# Mutating a minibinder against Campylobacter sputorum FlgD

The target was the basal-body rod modification protein FlgD from Campylobacter sputorum.

Target sequence: MPIDTSGMFTQDKVAAQKAKETSEKAGFSNPKAALDKDAFMKLLLTELKYQDPTSPMDTAKMLEQTSQLATLETQENTNKMMKDLAAQMKAMMSMNSFAALGTMAHTASDAVVKDKMGSDINFSIYFPDVAKSGVYEIYDSTGSKLINSISFGNAPKGTHEVTWDGKDDDGNEAPLGAYRVKAKYITESGEQKETSVGTYPVEAIRFRDGKAEVKIGGEFIDISKISEFYKG

Starting binder: SELARLGRRMLRLLARWARLSNRMKEVRRELAEARMRGGAGREEVRRLSAEQKRILRALQEVLAQMQETFAAMQRVQAQ

Predicted complex (target, then binder):
């Protein structure tokens, strides 16, 4: 049987729309106004009860359906307020991007994944200093067993794309799986330092299609993929 | 700088917002699936509905903290 309650669902939608409009008229559009929905819903449900006071089962069903709509409307209002805030932040960041420039981000997925035999594996690694010379060290997933080392002569400060052929020190194919990569390098002043895959400077922030994204390594990624932000 | 510190706090709040939003999308999908099972899915609907409300409260709390942090950033810039 198709939805014969079209009038009831339409009435629920009208009631929900009226509740939303009343909330906006009676107060200000902010998250706290949306949080007062229980009081609004009680008032609205009392109104619906008066329209059909002889049908307790209809009232209970209307209450359940209206509660579902109220939850969705509260979420929509919260998302709209977030979009408004994001737009304001975008305008501010366009003028003053320096707030993000001193911040480092560590990605939640910091492993270099070999998922195919016989293929090159590319990864990005950030050098906070000019590296005069150094070595990329590729470790197994635990970070304890060295699989291969790749020497390099000079690396400017910044994020670099590096290619590993997927082979161990003996030239054999390394097993499929996750690997940890770090670079040990010597700075221009002779200091020995290291850096690792997974930590990059935040270059920019973007709000697009309801998502907050951060630019690292020249690419925008979903901010939910960042496990930690800290001072650079 | 104070602006850099507030910016990092905002980034952490944005990441929390994004993770909560992703979980909310999952919960809404799982709720729809559980509802299609009718009586067999009734207990799951109850649990997921409660989780949805918790996530919504958390999203509202994060939004409030983000609004406060942004206001602080604006005040620092006005100096």
């Amino acid at each position: 049987m198709p939805i014969d309650t079209s009038g009831m669902f339409t009435q629920d939608k009208v009631a929900a729309q009226k509740a939303k409009e009343t909330s906006e008229k009676a107060g200000f559009s902010n998250p706290k106004a949306a949080l007062d929905k229980d009081a609004f819903m009680k008032l609205l449900l009392t109104e619906l009860k008066y329209q059909d006071p002889t049908s307790p089962m209809d009232t209970a069903k209307m209450l359940e359906q209206t509660s579902q709509l109220a939850t969705l409307e509260t979420q929509e209002n919260t998302n709209k307020m977030m979009k408004d805030l994001a737009a304001q932040m975008k305008a501010m960041m366009s003028m003053n991007s320096f707030a993000a420039l001193g911040t480092m981000a560590h990605t939640a997925s910091d492993a270099v994944v070999k998922d195919k035999m016989g293929s090159d594996i590319n990864f990005s690694i950030y050098f906070p200093d000019v590296a005069k010379s150094g070595v990329y060290e590729i470790y197994d997933s635990t970070g304890s067993k060295l699989i291969n080392s790749i020497s390099f002569g000079n690396a400017p400060k910044g994020t670099h794309e590096v290619t590993w052929d997927g082979k161990d020190d003996d030239g054999n194919e390394a097993p499929l799986g996750a690997y940890r990569v770090k670079a040990k390098y010597i700075t221009e002043s002779g200091e020995q330092k290291e850096t690792s895959v997974g930590t990059y400077p935040v270059e920019a922030i973007r709000f697009r299609d309801g998502k907050a994204e951060v630019k690292i390594g020249g690419e925008f990624i979903d901010i939910s993929k960042i496990s930690e932000f800290y001072k650079g | 700088s104070e602006l850099a510190r507030l910016g990092r706090r905002m980034l952490r709040l944005l990441a929390r917002w994004a993770r909560l939003s992703n979980r909310m999308k999952e919960v809404r999908r799982e709720l729809a699936e559980a509802r299609m099972r009718g009586g067999a899915g009734r207990e799951e609907v109850r649990r997921l509905s409660a989780e949805q409300k918790r996530i919504l409260r958390a999203l509202q709390e994060v939004l409030a903290q983000m609004q406060e942090t942004f206001a602080a950033m604006q005040r620092v810039q006005a100096q």

All structures and binding effects here were computed, so experiments might show something different.

## Candidate 1: L11->Y

The predicted effect of L11->Y on binding was strongly unfavorable. In the binder's first helix, leucine had rested against target T103 and F229. With tyrosine, no reliable binding arrangement emerged, suggesting that a bulky ring with a hydroxyl fitted this largely nonpolar site poorly. The starting design remained the baseline.

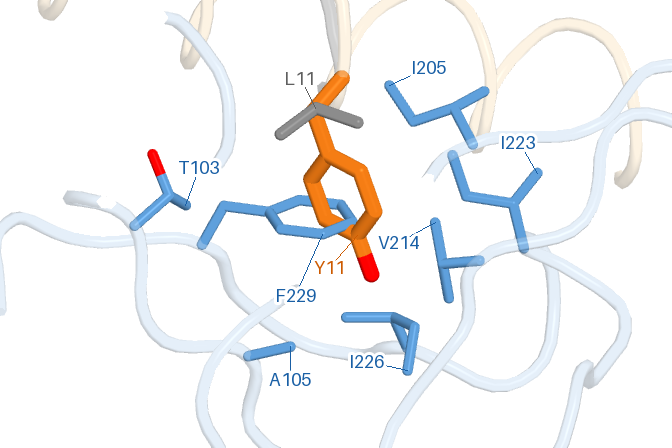
L11->Y overlaid on the baseline pose near target T103, I205 and F229, with the old side chain gray, the new one orange and target residues blue. Only one of the repeated predictions is pictured each time, with dashes for its possible hydrogen bonds; a bond that most other predictions lack is treated as absent in the text.

## Candidate 2: L31->N

L31->N strengthened predicted binding and became the baseline. Neither side chain at this first-helix position touched the target consistently. Elsewhere, binder L11 gained contact with target F98, binder K25 came near the like-charged target K211, and binder Q52 left target T71. These mixed, indirect changes did not clearly explain the gain.

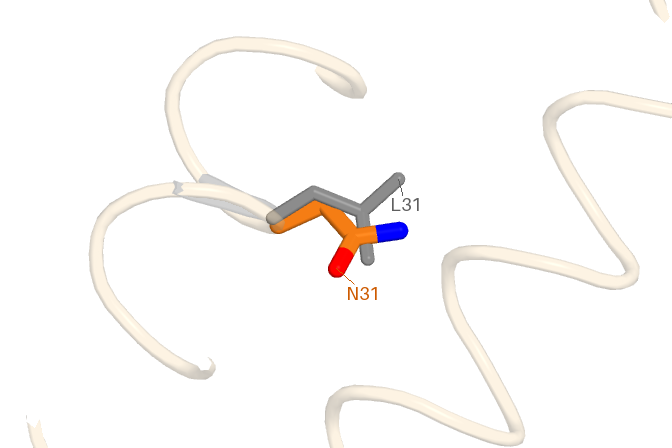
L31->N, with the old binder overlaid on the new pose and no target residue close enough to draw.

## Candidate 3: R35->Y

Modelled affinity after R35->Y stood about level with the baseline, which was kept. Arginine, in the first helix, had formed a salt bridge with target E64. Tyrosine instead leaned on target L43 and hydrogen-bonded to Q65, while binder L3 picked up target L101. The new contacts may have offset the lost charge pair.

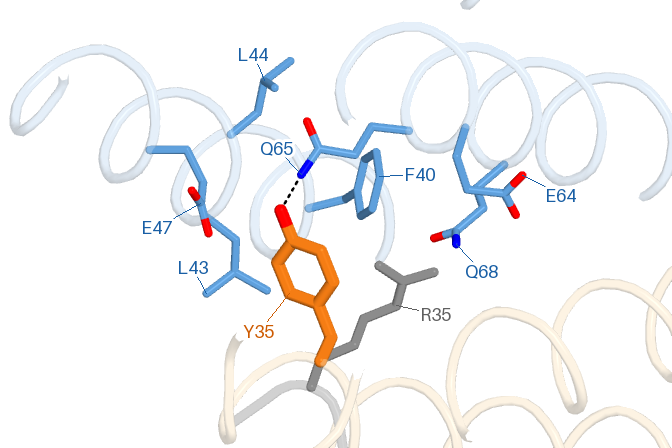
R35->Y beside target L43, E64, Q65 and Q68.

## Candidate 4: Q67->M

Q67->M roughly retained the baseline's predicted affinity and was not adopted. Glutamine, in the second helix, had only grazed target M81 and L85, whereas methionine settled against M81. The pairing was chemically compatible but apparently added little.

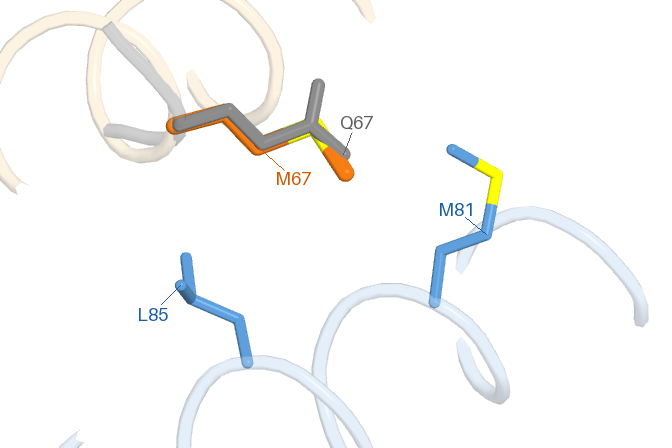
Q67->M with target M81 and L85.

## Candidate 5: R12->V

The R12->V binder was predicted to grip the target less tightly and was dropped. From the first helix, arginine had lain against target F229 and hydrogen-bonded to its backbone. Valine kept only the nonpolar contact. Losing length and positive charge near target E228 may have mattered, as may valine's poor fit to helices.

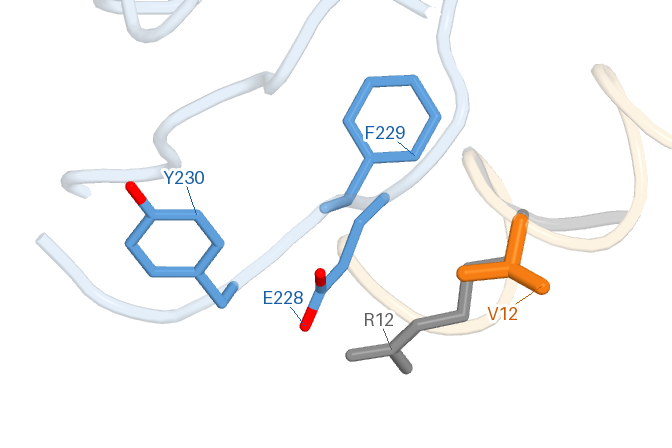
R12->V next to target E228, F229 and Y230.

## Candidate 6: S49->T

In silico, the affinity of S49->T declined relative to the baseline, which stayed in place. Serine, in the second helix, had brushed target Q68, while threonine met target T74 in a shifted pose. Binder L11, W17 and M24 gained target I205, M89 and T78, respectively, but binder A4, M10 and L14 lost L101, M89 and F207. The extra methyl group seemed to unsettle hydrophobic contacts far along the binder.

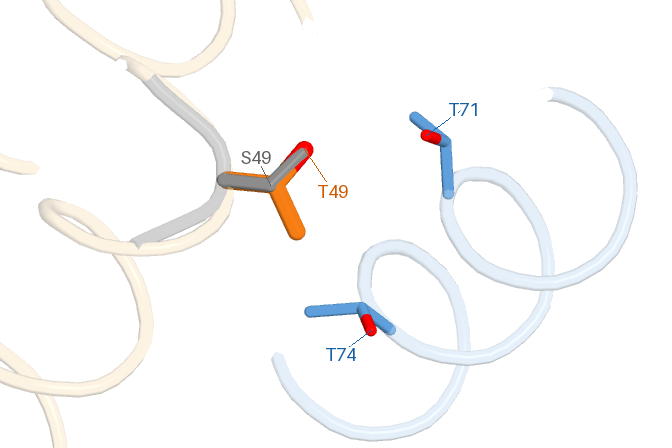
S49->T near target T71 and T74, with the old binder overlaid on the new pose.

## Candidate 7: R19->Q

The computed effect of R19->Q on binding was essentially null, so the baseline held. Like arginine, glutamine at this first-helix position touched target S224 and hydrogen-bonded to the I226 backbone, and it added a bond to the S224 backbone. Hydrogen bonding here evidently did not require a charge.

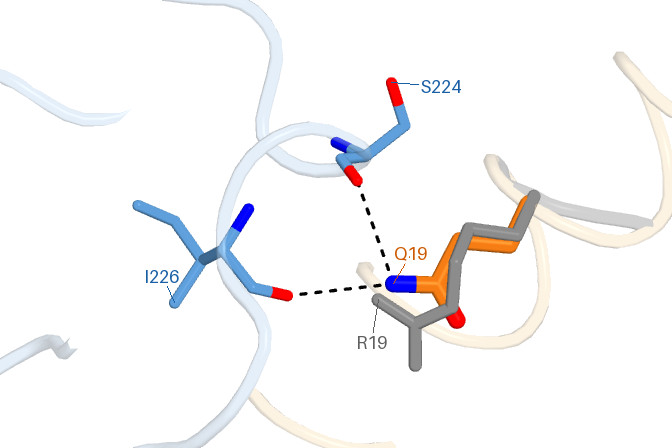
R19->Q alongside target S224 and I226.

## Candidate 8: M66->R

M66->R weakened predicted binding and was set aside. Methionine, in the second helix, had nestled against target M82. The binder now adopted a different pose, with arginine hydrogen-bonding to the side chain and backbone of target Q88 and touching Q88, M89 and M92. A charge was probably ill suited to the original hydrophobic site, and the new bonds did not compensate.

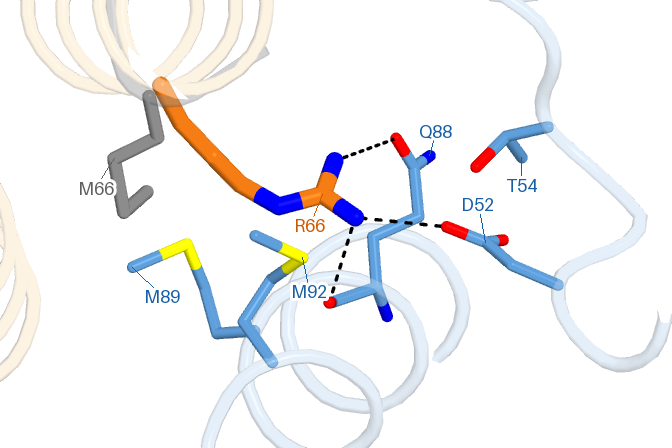
M66->R near target Q88, M89 and M92, with the old binder overlaid on the new pose.

## Candidate 9: L11->E

Predicted affinity after L11->E fell far below the baseline, and the mutation was discarded. Leucine had sat against target F98 and F229, but the glutamate variant could not be placed with confidence. Burying a carboxylate between aromatic rings would likely cost hydration with little in return.

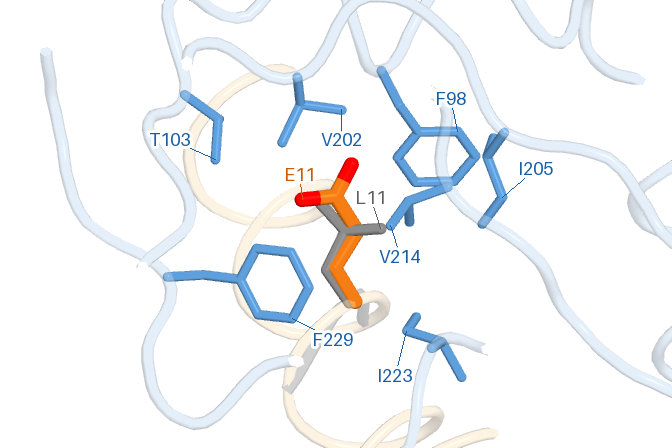
L11->E overlaid on the baseline pose among target F98, T103, I205 and F229.

## Candidate 10: R12->K

R12->K left modelled affinity about unchanged and was not carried forward. Lysine preserved the contact with target F229 but lacked arginine's hydrogen bond to its backbone. That bond therefore looked dispensable. Together with valine, this pointed to a long, positively charged, helix-friendly side chain as the useful feature.

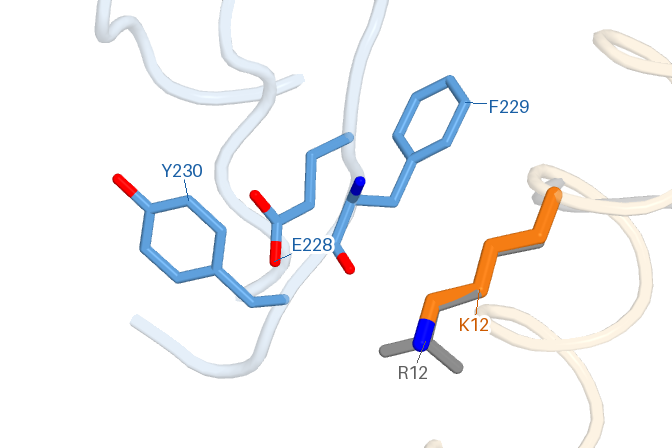
R12->K beside target E228, F229 and Y230.

## Candidate 11: R28->N

The R28->N binder was predicted to hold the target more tightly and became the baseline, keeping N31. Arginine, in the first helix, had only skimmed target L72 and Q75. Asparagine hydrogen-bonded to Q75, and binder R35 gained contact with target Q68. The short amide plausibly matched the distance to Q75 better than the long, flexible arginine.

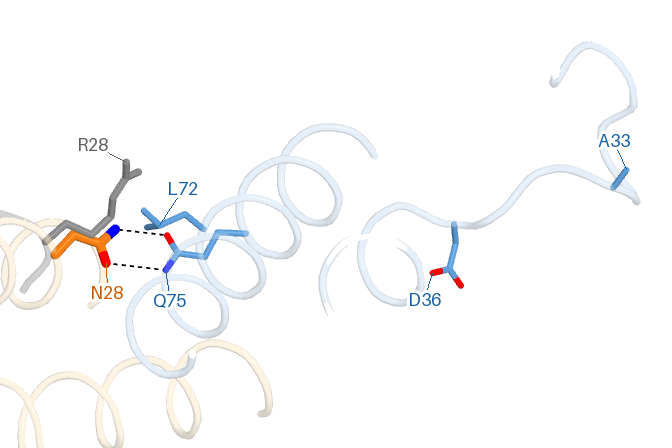
R28->N with target A33, D36, L72 and Q75.

## Candidate 12: L14->R

In silico, affinity dropped sharply with L14->R, leaving the baseline unchanged. This first-helix leucine had fitted against target F207, A212 and I223, and no dependable pose was found with arginine. Its long, charged side chain probably could not be accommodated in that nonpolar patch, which also lay near the positive target K211.

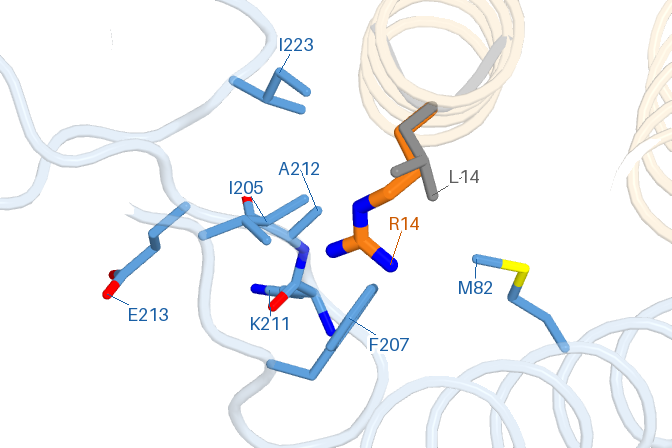
L14->R overlaid on the baseline pose near target F207, K211, A212 and I223.

## Candidate 13: M10->S

The predicted effect of M10->S was unfavorable, and it was not kept. Methionine had reached from the first helix to target M89, whereas serine touched target F98 in a displaced pose. Binder L11 gained target A100 and I205, and binder L14 took over M89, but binder A4 lost L101 and binder W17 lost T78 and M82. Methionine's nonpolar bulk seemed to help keep the helix seated.

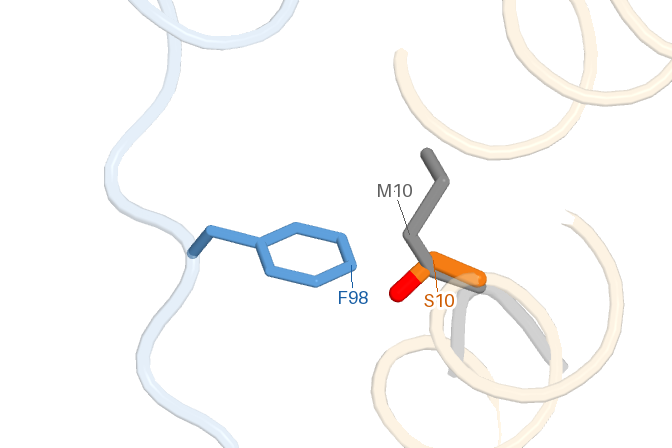
M10->S beside target F98, with the old binder overlaid on the new pose.

## Candidate 14: A15->G

A15->G weakened computed binding, so alanine stayed. Its methyl group had pressed against target I223, which glycine scarcely reached. Losing that close contact, along with adding flexibility to the first helix, could account for the decline.

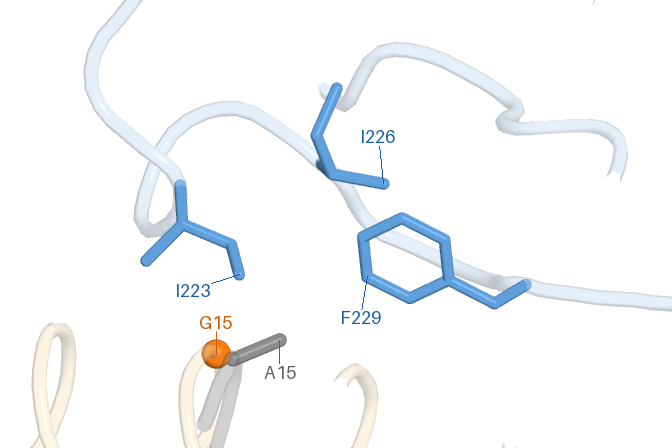
A15->G facing target I223, I226 and F229.

## Candidate 15: A15->T

Modelled affinity after A15->T stood far below the baseline, which was retained. Where alanine had met target I223, threonine yielded no trustworthy complex. Its branched, polar side chain probably crowded the site. Taken with glycine, this suggested a space sized for a methyl group.

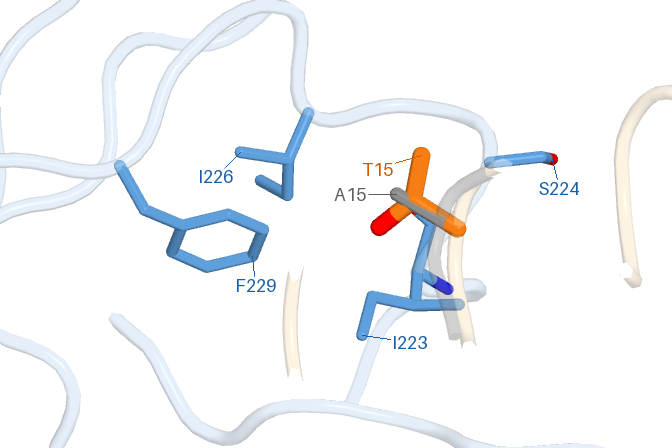
A15->T overlaid on the baseline pose near target I223, S224, I226 and F229.

## Candidate 16: W17->N

W17->N greatly diminished predicted affinity and was dropped. Tryptophan, in the first helix, had spanned target T78 and M82. Asparagine reached only M82, the pose moved, and binder L11 lost target T103. A small polar amide apparently could not replace the broad indole surface against this target helix.

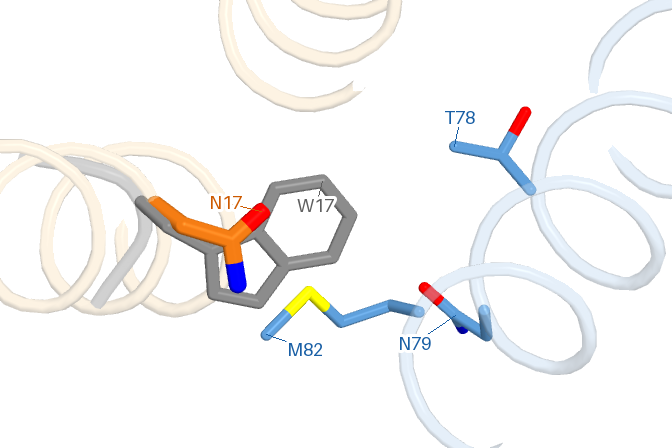
W17->N with target T78, N79 and M82.

## Candidate 17: F70->V

The F70->V binder was expected to grip less tightly and was not adopted. Phenylalanine, in the second helix, had covered target L85, Q88, M89 and M92, and valine kept all but Q88. Binder Q67 gained target L85, while binder L11 exchanged target T103 for I205. Valine preserved the nonpolar character but probably filled the site less fully.

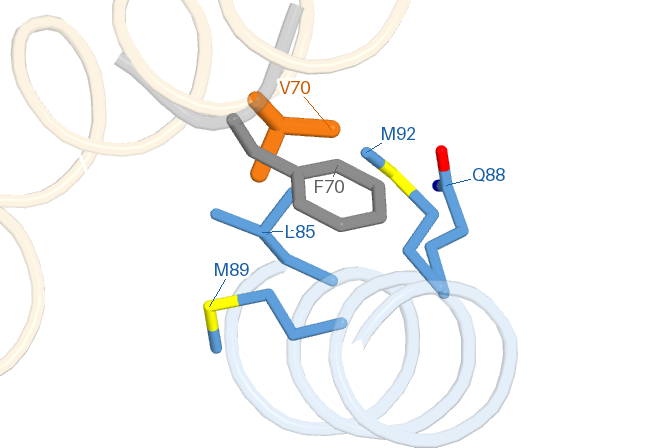
F70->V against target L85, Q88, M89 and M92.

## Candidate 18: L11->A

In silico, the affinity of L11->A fell steeply, and the baseline stood. Leucine had contacted target F98, T103 and F229, while alanine gave no credible bound arrangement, perhaps because it left a cavity. Alongside tyrosine and glutamate, this implied that both size and nonpolar character mattered here.

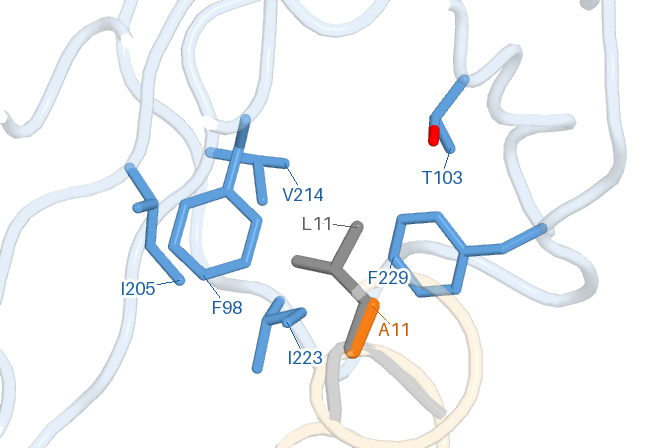
L11->A overlaid on the baseline pose among target F98, T103, I205 and F229.

## The final design and what the predictions favored

The best design was candidate 11, carrying L31->N and R28->N. Its interface was modelled with confidence, and its predicted binding was far better than the starting design's.

Final binder: SELARLGRRMLRLLARWARLSNRMKEVNRENAEARMRGGAGREEVRRLSAEQKRILRALQEVLAQMQETFAAMQRVQAQ

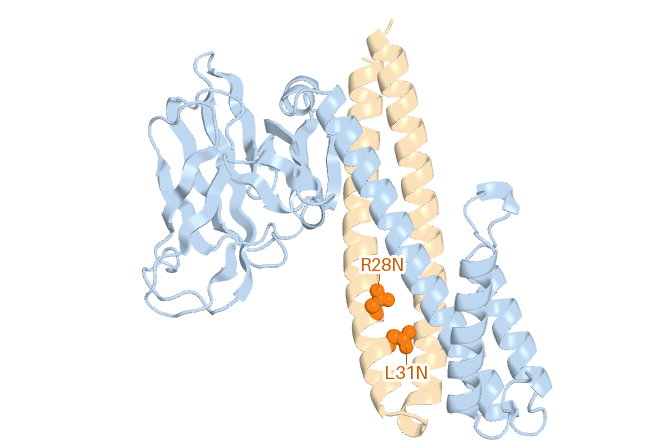
The final complex, with the target pale blue, the binder pale orange and the side chains changed from the start as orange spheres.

The predictions favored a closely fitted hydrophobic core on the binder's first helix: L11 against target F98, T103 and F229, L14 against F207, A212 and I223, and the small A15 against I223. Large or long nonpolar side chains were preferred along the target's methionine-rich helix, with binder W17 on T78 and M82, M66 on M82, M10 on M89, and F70 across L85, Q88, M89 and M92.

Among the binder's polar positions, the models favored asparagine at 28, bonding to target Q75, and at 31, for unclear reasons. Position 12 accepted arginine or lysine against target F229, and position 19 accepted arginine or glutamine as a donor to the target backbone. Tyrosine at 35 and methionine at 67 were tolerated without predicted gain.

The predictions argued against charges at binder positions 11, 14 and 66, smaller side chains at 10, 11, 15, 17 and 70, extra bulk at 11 and 15, valine at 12, and threonine at 49. New contacts did not make up for disturbing the hydrophobic fit.